# Shaping a nanobody against TusD

The target was the sulfurtransferase complex subunit TusD from Methylococcales.

Target sequence: MKFALMINGGPYTSQGANSAYGFAVAALAQGHEVLRVFFYGDGVYNAMRDMRPPADEPPLLTGWQALADRHGVDLVICSAAAERRGVLGIGEDVGDSGIAEGFRVAGLGLWVDACLAADRVLVFHG

Starting nanobody, numbered sequentially rather than by an antibody scheme: EVQLQASGGGLVQAGGSLRLSCAASGSIFGIYVMAWYRQSPGKERELVAKSDPLITTYADSVKGRFTISNDAAKNTVDLQMNSLKPEDTAVYYCNALVFLLSDTTAEEEDVWGQGTQVTVSS

This is the structural model for those sequences.
């Protein structure tokens, strides 16, 4: 079965991001596919490279990066939502964005493409 | 309907070992979080071990002696208990958050197993 996941909630502020990660792991462990995870709205904060959660909280960023690396899960940050929230950095003088490795920035068209290709579309709210 | 079935309890002498197992039955998509709790007579139920895909937590009183593990292919959760002490005597309950998949949603359901008695004699 092919899944497309949207995450609207930020990390560590609600259960939405944790639940989405847990679902992706369960789906992959059962031989399903997670075609794309699209981070929309406040969900864009899940991709912040320099997050430093307490040691007793789940390292969600590392978890997503491992899914992208080991399972080819396509992690996409909504460009408009990221720009509105200032997470992409400012111009060339910054050197790079604050976005962690394994995530790419793209428009809502990639979400539409994922919805058309998937067998199930799931939205995880913050 | 989702149910958890715990097994593996019994009587053991101090210093011994037991392995508890918890199996999920019914139509579930997968297990998200799994935990073991215990309750002694006259006391509140307490967390023993909890595992999600990223982090495992143990009560201080069991750290280094107990190990939680799972088998995602079988939807089972095990608790290996080593170096048992009389203070570990309790009814042990397994708990899981499971995913139920519908056409449009993945719903989380909190499910509890029936208890299994562990008795550690001195």
């Amino acid at each position: 079965m092919k899944f497309a996941l949207m995450i609207n909630g930020g990390p560590y502020t609600s259960q939405g991001a944790n639940s989405a990660y847990g679902f992706a792991v369960a789906a992959l462990a059962q031989g399903h596919e997670v075609l794309r995870v699209f981070f929309y709205g406040d969900g864009v904060y899940n991709a912040m490279r320099d997050m430093r959660p307490p040691a007793d909280e789940p390292p969600l960023l590392t978890g997503w990066q491992a899914l992208a690396d080991r399972h080819g899960v396509d992690l996409v940050i909504c460009s408009a939502a990221a720009e509105r929230r200032g997470v992409l950095g400012i111009g060339e003088d910054v050197g790079d964005s604050g976005i962690a490795e394994g995530f790419r920035v793209a428009g809502l068209g990639l979400w539409v493409d994922a919805c058309l290709a998937a067998d199930r579309v799931l939205v995880f709210h913050g | 309907e989702v149910q958890l079935q715990a097994s593996g309890g019994g009587l053991v002498q101090a210093g011994g070992s037991l392995r508890l197992s918890c199996a999920a039955s019914g139509s579930i998509f997968g297990i998200y979080v799994m935990a073991w709790y215990r309750q002694s007579p006259g006391k509140e139920r307490e967390l023993v071990a909890k595992s999600d895909p990223l982090i495992t937590t143990y009560a201080d009183s069991v750290k280094g002696r107990f190990t939680i593990s799972n088998d995602a292919a079988k939807n089972t959760v095990d608790l290996q208990m080593n170096s048992l002490k009389p203070e570990d005597t309790a009814v042990y309950y397994c708990n899981a958050l499971v995913f139920l998949l519908s056409d449009t949603t993945a719903e989380e359901e909190d499910v509890w197993g029936q208890g299994t008695q562990v008795t550690v004699s001195s």

Every structure and effect described here comes from computer prediction, not from measurement.

## CDR1 and the target helix

The first trial was F29E+A106Q. The binder's F29, in CDR1, lay against target F3, F23, A26, A27 and H32, while A106, in CDR3, rested on target F23. With these swaps introduced, predicted affinity fell sharply, and no reliable pose emerged. Burying a charge in a mostly nonpolar pocket is probably costly, though the glutamine may have contributed too.

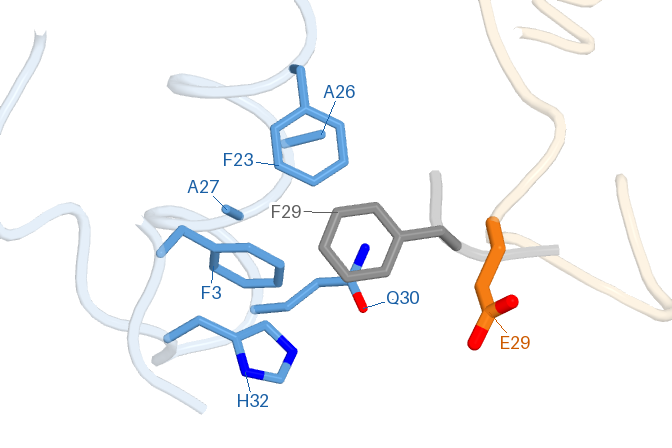
F29E laid onto the earlier pose near target F3, F23, A26, A27 and H32, with the old side chain gray, the new one orange and target residues blue. In every panel, a dashed line is a polar contact in that particular model; a bond that most other predictions lack is treated as absent in the text.

## CDR2 and the CDR3 loop

Next came I55L+F99L+T104V. In CDR2, I55 sat against target D56, E57 and P58. In CDR3, F99 covered target S19, G22 and F23, and T104 grazed target V121 and L122. According to the model, the combination likely diminished binding. L55 no longer reached P58, L99 kept only F23, and the binder's P53 left target Y21, while V104 stayed peripheral. Leucine may cover the flat patch around target G22 less well than a ring.

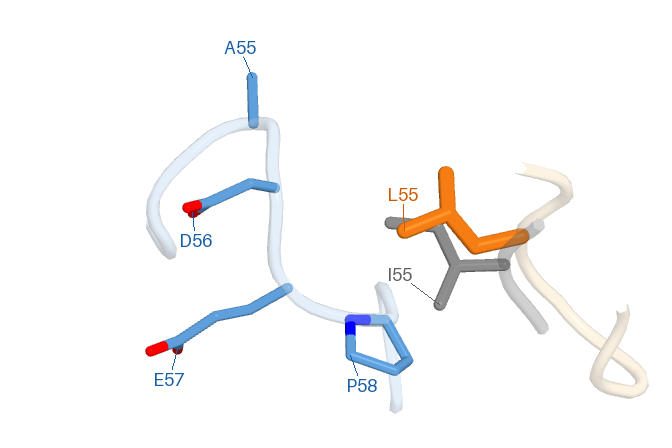
I55L beside target A55, D56, E57 and P58.

I28V+T104S trimmed two side chains: I28 in CDR1, which had no stable target contact, and the lightly touching T104. Under these swaps, the modelled interface became neither stronger nor weaker. V28 stayed clear of the target, and S104 skimmed the same residues as threonine, so the missing methyl groups apparently mattered little. The starting design remained the best so far.

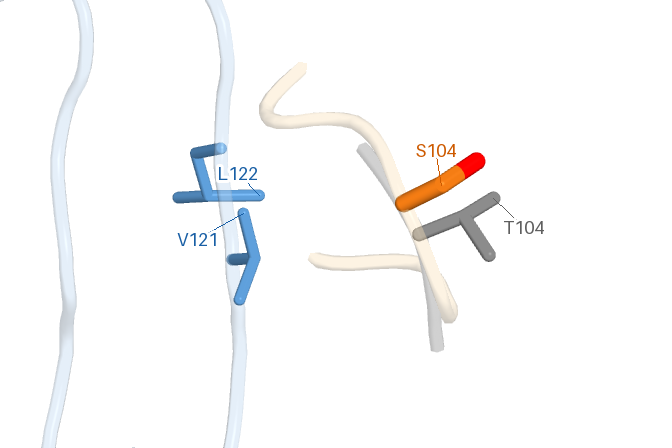
T104S next to target V121 and L122.

## The flanks of the helix

G30F+I55S+T104I changed all three loops. The binder's G30 had brushed target A26, I55 had lain on the target's D56–P58 loop, and T104 had grazed target V121 and L122. The predicted outcome was a large loss of binding, with no dependable pose. A phenyl ring might crowd the helix where glycine needed no room, but the other swaps could also be responsible.

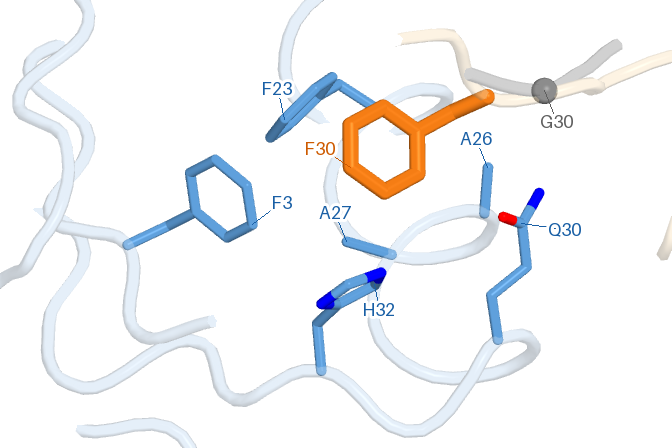
G30F among target F23, A26, A27, Q30 and H32.

The following trial examined G30K+P53K, replacing that same glycine and a CDR2 proline that nestled against target Y21 and V25. Predicted binding was greatly diminished, and the model could not settle on a complex. Long, charged lysines seem poorly suited to this largely nonpolar helix face, and losing proline may also have loosened CDR2.

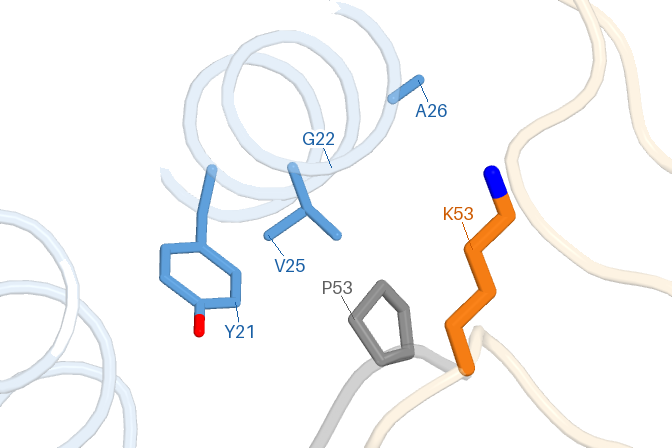
P53K laid onto the earlier pose near target Y21, G22, V25 and A26.

F29W+I55W+T105F brought large aromatics to the F29 pocket, to the I55 site on the target loop, and to T105, which only grazed target L122. With them in place, computed affinity dropped steeply, leaving no trustworthy pose. Tryptophan may be too large for the space between target F3, F23 and A27, although this trial could not single it out.

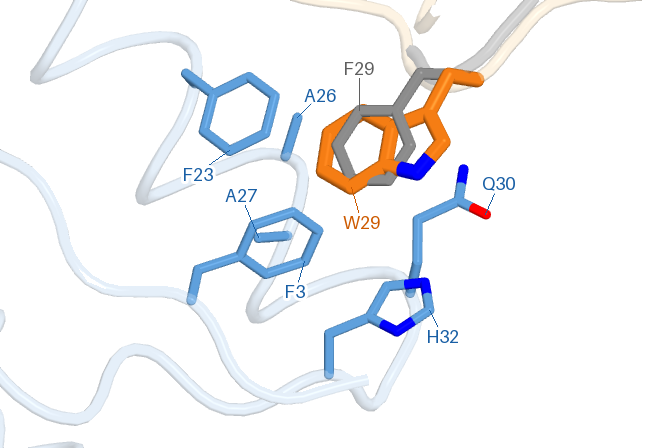
F29W surrounded by target F3, F23, A26, A27 and H32.

## Around CDR1 and the target strand

V33I+T104S paired a CDR1 valine that made no lasting target contact with the threonine beside target V121 and L122. From what the model said, the pair likely enhanced binding. I33 still made no steady contact, and S104 now also brushed target V123, which hardly explains the gain. Since T104S had been neutral alongside I28V, I33 may have helped by adjusting the binder's own packing, but it was never tried alone. Both swaps were carried forward as the best design so far.

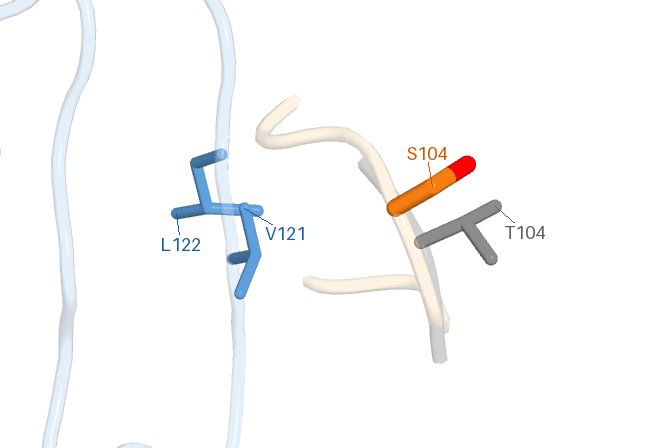
T104S alongside target V121 and L122.

On that new background came G30L+I31K+S104D. G30 now grazed target Q30, I31 grazed target A26, and S104 skimmed target V121–V123. Under these swaps, the predicted interface became much weaker. L30 settled against target F23, A26, A27 and Q30, K31 made a backbone hydrogen bond to target Q30, and D104 stayed marginal. Meanwhile, the binder's F29 lost A26, A27 and its own backbone bond to Q30. The leucine seems to have competed with F29 for the same surface, a reminder that new contacts can come at the expense of existing ones.

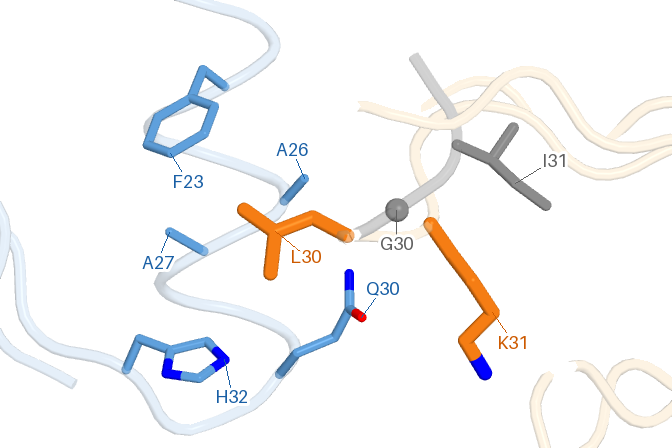
G30L and I31K near target F23, A26, A27, Q30 and H32.

## The start of the helix and the neighboring loop

Then came Y32L+I55W+D103R. The binder's Y32 hydrogen-bonded to the backbone of target N18 and S19 and leaned on S19 and G22. I55 lay along target E57–P59. D103, which had formed a salt bridge with target R120 in the starting design, now only brushed R120 and V121. The modelled outcome was a loss of binding. L32 kept G22 but could not make the hydrogen bonds, W55 spread across target A55–P59, and R103 hovered near the like-charged R120. Wider loop coverage apparently did not offset the other changes.

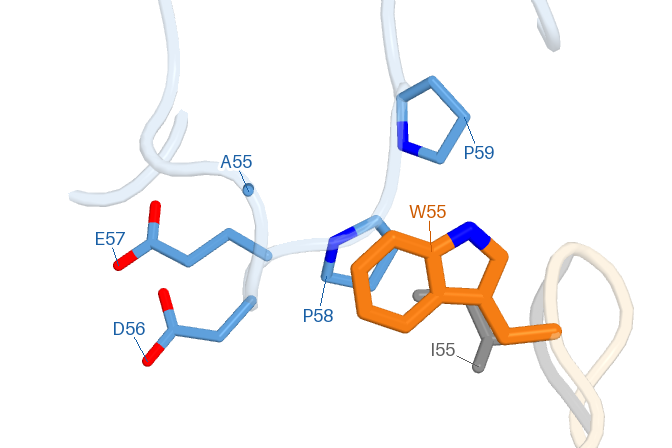
I55W along target A55, D56, E57, P58 and P59.

Y32G+L54M removed that tyrosine side chain and replaced a CDR2 leucine that lay against target Y21 and P58–L60. Predicted binding was diminished. G32 only skimmed target G22, V25 and A26, and M54 moved over to target A66 and L67. The binder's D52 and A72 gained hydrogen bonds to target Y21 and Q30, respectively, but P53 left Y21 and F29 lost its bond to Q30. The nanobody appeared to have shifted, perhaps because Y32 and L54 had been holding it in register.

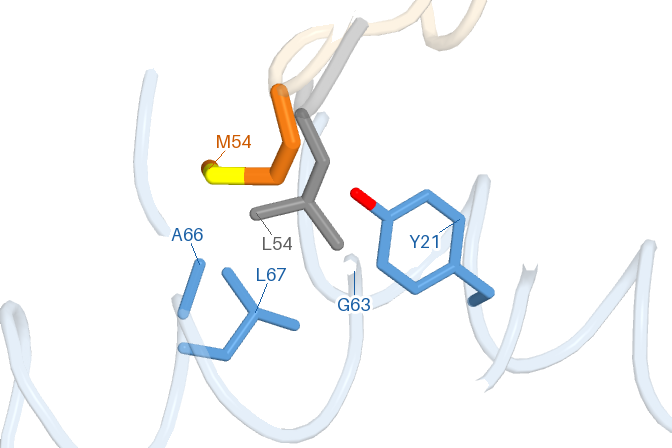
L54M with the old binder laid onto the new pose, near target Y21, G63, A66 and L67.

Y32Q+F99V+D103A altered the tyrosine by target N18 and S19, the phenylalanine on target G22 and F23, and the aspartate near target R120. With these introduced, predicted affinity fell heavily, and no convincing pose remained. Glycine leaves a helix surface exposed for flat rings to lie against, so removing both aromatics around G22 plausibly left it poorly covered.

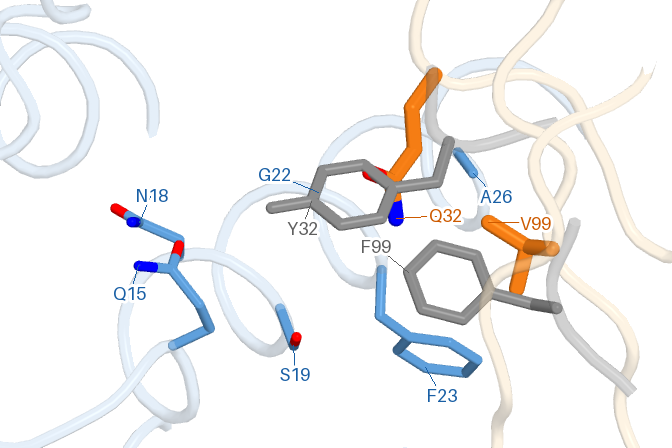
Y32Q and F99V near target N18, S19, G22 and F23.

## CDR3 between helix and strand

F99L+S102T revisited the ring on target G22 and F23, together with a serine that just reached target R120. The model indicated that the pair likely diminished binding severely, and it gave no reliable pose. This fit the earlier losses with smaller aliphatic residues at 99, although threonine's branching could also have disturbed the loop.

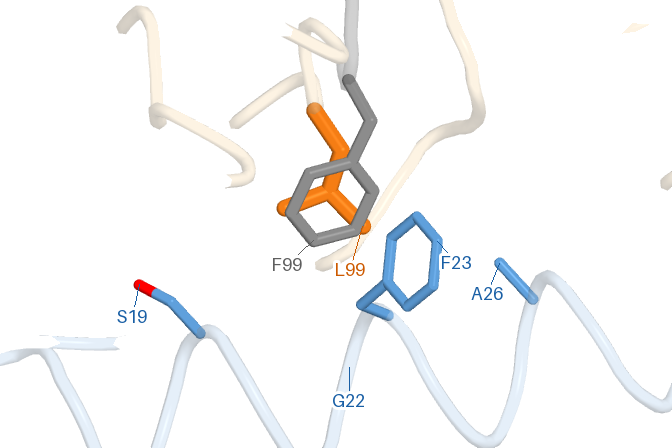
F99L facing target S19, G22, F23 and A26.

S102N+T105N changed two polar residues that lightly touched target R120 and L122, respectively. Under these swaps, the computed interface stayed about as strong. N102 made a backbone hydrogen bond to R120 and N105 still grazed L122, while the binder's A106 lost contact with target F124. These edge positions seemed to tolerate polar replacements, but neither swap was kept.

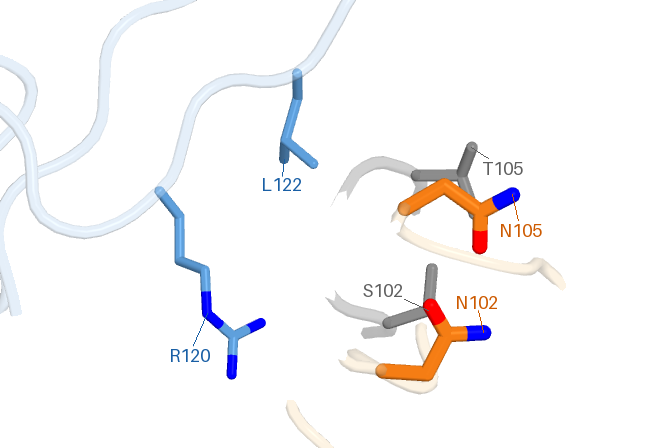
S102N and T105N beside target R120 and L122.

## The patch around target F3 and F23

F29Y+L101N involved the binder's F29, in its pocket and backbone-bonded to target Q30, and L101, which lay against target F3, F23 and L122. The predicted outcome was a major loss of binding, without a credible pose. Both swaps brought polar groups to the same greasy patch, where they would probably shed water without finding good partners.

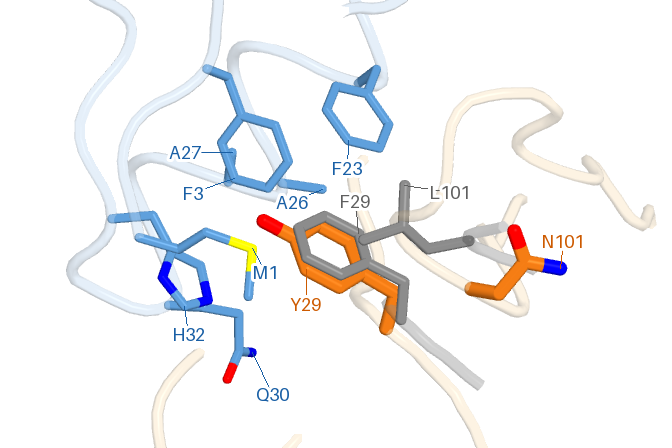
F29Y and L101N around target F3, F23, A27 and H32.

## Along the helix and its edges

Y32P+S104I replaced the tyrosine bonded to target N18 and S19 and the serine skimming target V121–V123. Modelled binding was strongly diminished, and the pose was uncertain. Proline cannot supply tyrosine's hydrogen bonds and may distort CDR1. Isoleucine at 104 had also appeared in an earlier heavy loss, so blame could not be assigned.

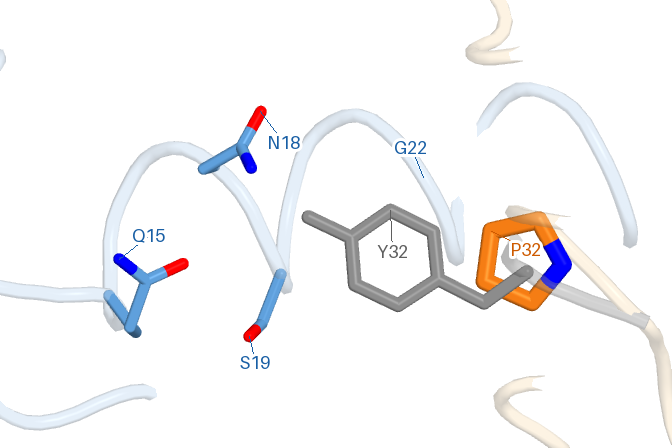
Y32P near target Q15, N18, S19 and G22.

F29A+A106I shrank the residue in the pocket by target F3 and F23 and enlarged the alanine resting on target F23 and F124. With this pair, predicted affinity plunged, and the model found no firm placement. Alanine would leave the pocket mostly empty, while isoleucine may not fit the space at 106.

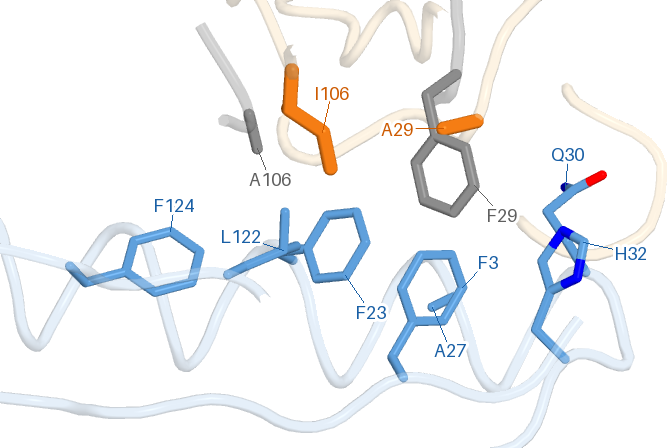
F29A and A106I among target F3, F23, A27, H32 and F124.

I28V+G30A+L100V made small changes at two residues without steady target contact, I28 and L100, and at the glycine grazing target Q30. From what the model said, they likely enhanced binding. Neither valine engaged the target, and A30 lightly touched target A26 and Q30. The binder's framework joined in: A72 settled on target A29 and made a backbone hydrogen bond to Q30, and N75 also bonded to Q30. F29 gave up target A26, and L101 gave up target L122. A subtle reseating may explain the gain, though no single swap can take the credit. All three were carried into the best design so far.

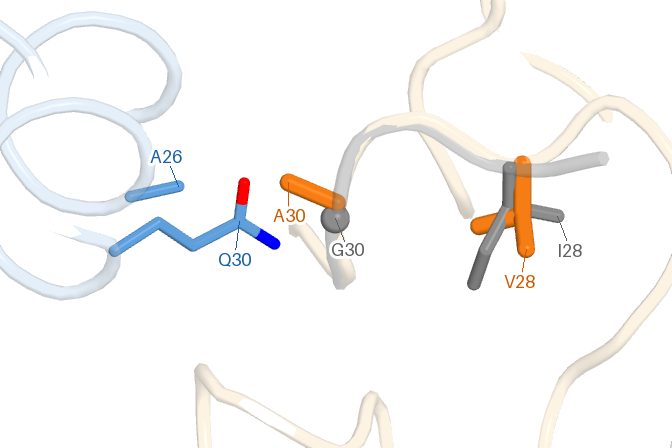
G30A and I28V near target A26 and Q30.

A30M+Y32E changed the new alanine beside target A26 and Q30 and the tyrosine bonded to target N18 and S19. Under these swaps, the predicted interface became far weaker, with no dependable pose. Methionine may have crowded the helix, and glutamate offers neither a ring nor a donor for backbone carbonyls.

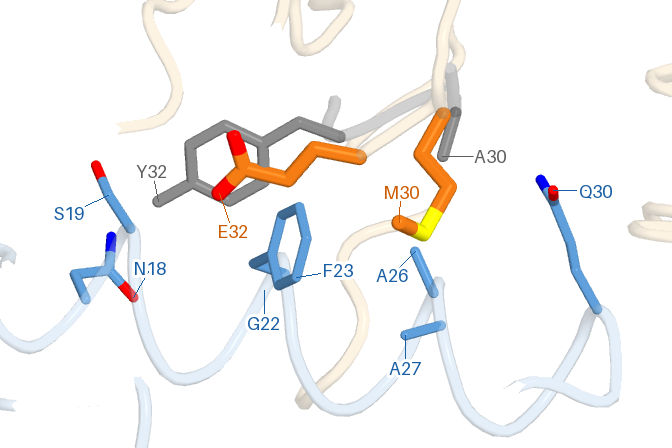
A30M and Y32E along target N18, S19, G22, F23, A26 and Q30.

## What TusD wants from a binder

The best design overall carried I28V+G30A+V33I+L100V+T104S. It had a confidently modelled interface and was predicted to bind far better than the start.

Final sequence: EVQLQASGGGLVQAGGSLRLSCAASGSVFAIYIMAWYRQSPGKERELVAKSDPLITTYADSVKGRFTISNDAAKNTVDLQMNSLKPEDTAVYYCNALVFVLSDSTAEEEDVWGQGTQVTVSS

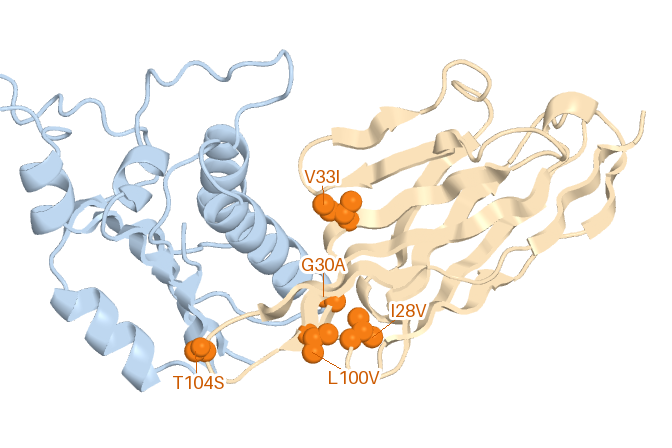
The final complex, with the target pale blue, the binder pale orange and side chains that differ from the start shown as orange spheres.

The predictions favor a nonpolar core around target F3, G22 and F23. On the binder, that means phenylalanine at 29 and 99, leucine at 101 and a small alanine at 106. They also favor tyrosine at 32, which covers target G22 while bonding to the backbone of N18 and S19, and P53 and L54 against target Y21.

Polar contacts ring this core. The binder's E108 bonds to target S19, A72 and N75 engage target Q30, and S102, S104 and T105 bond along the target strand at R120 and V123. Small polar residues suit that strand edge.

The predictions disfavor anything larger than alanine at binder position 30, polar or charged groups in the core, and replacing the rings at 29, 32 or 99. Because swaps always came in groups, these preferences are inferred from recurring patterns. Both predicted gains came from conservative changes beside the main contacts that left the core side chains in place.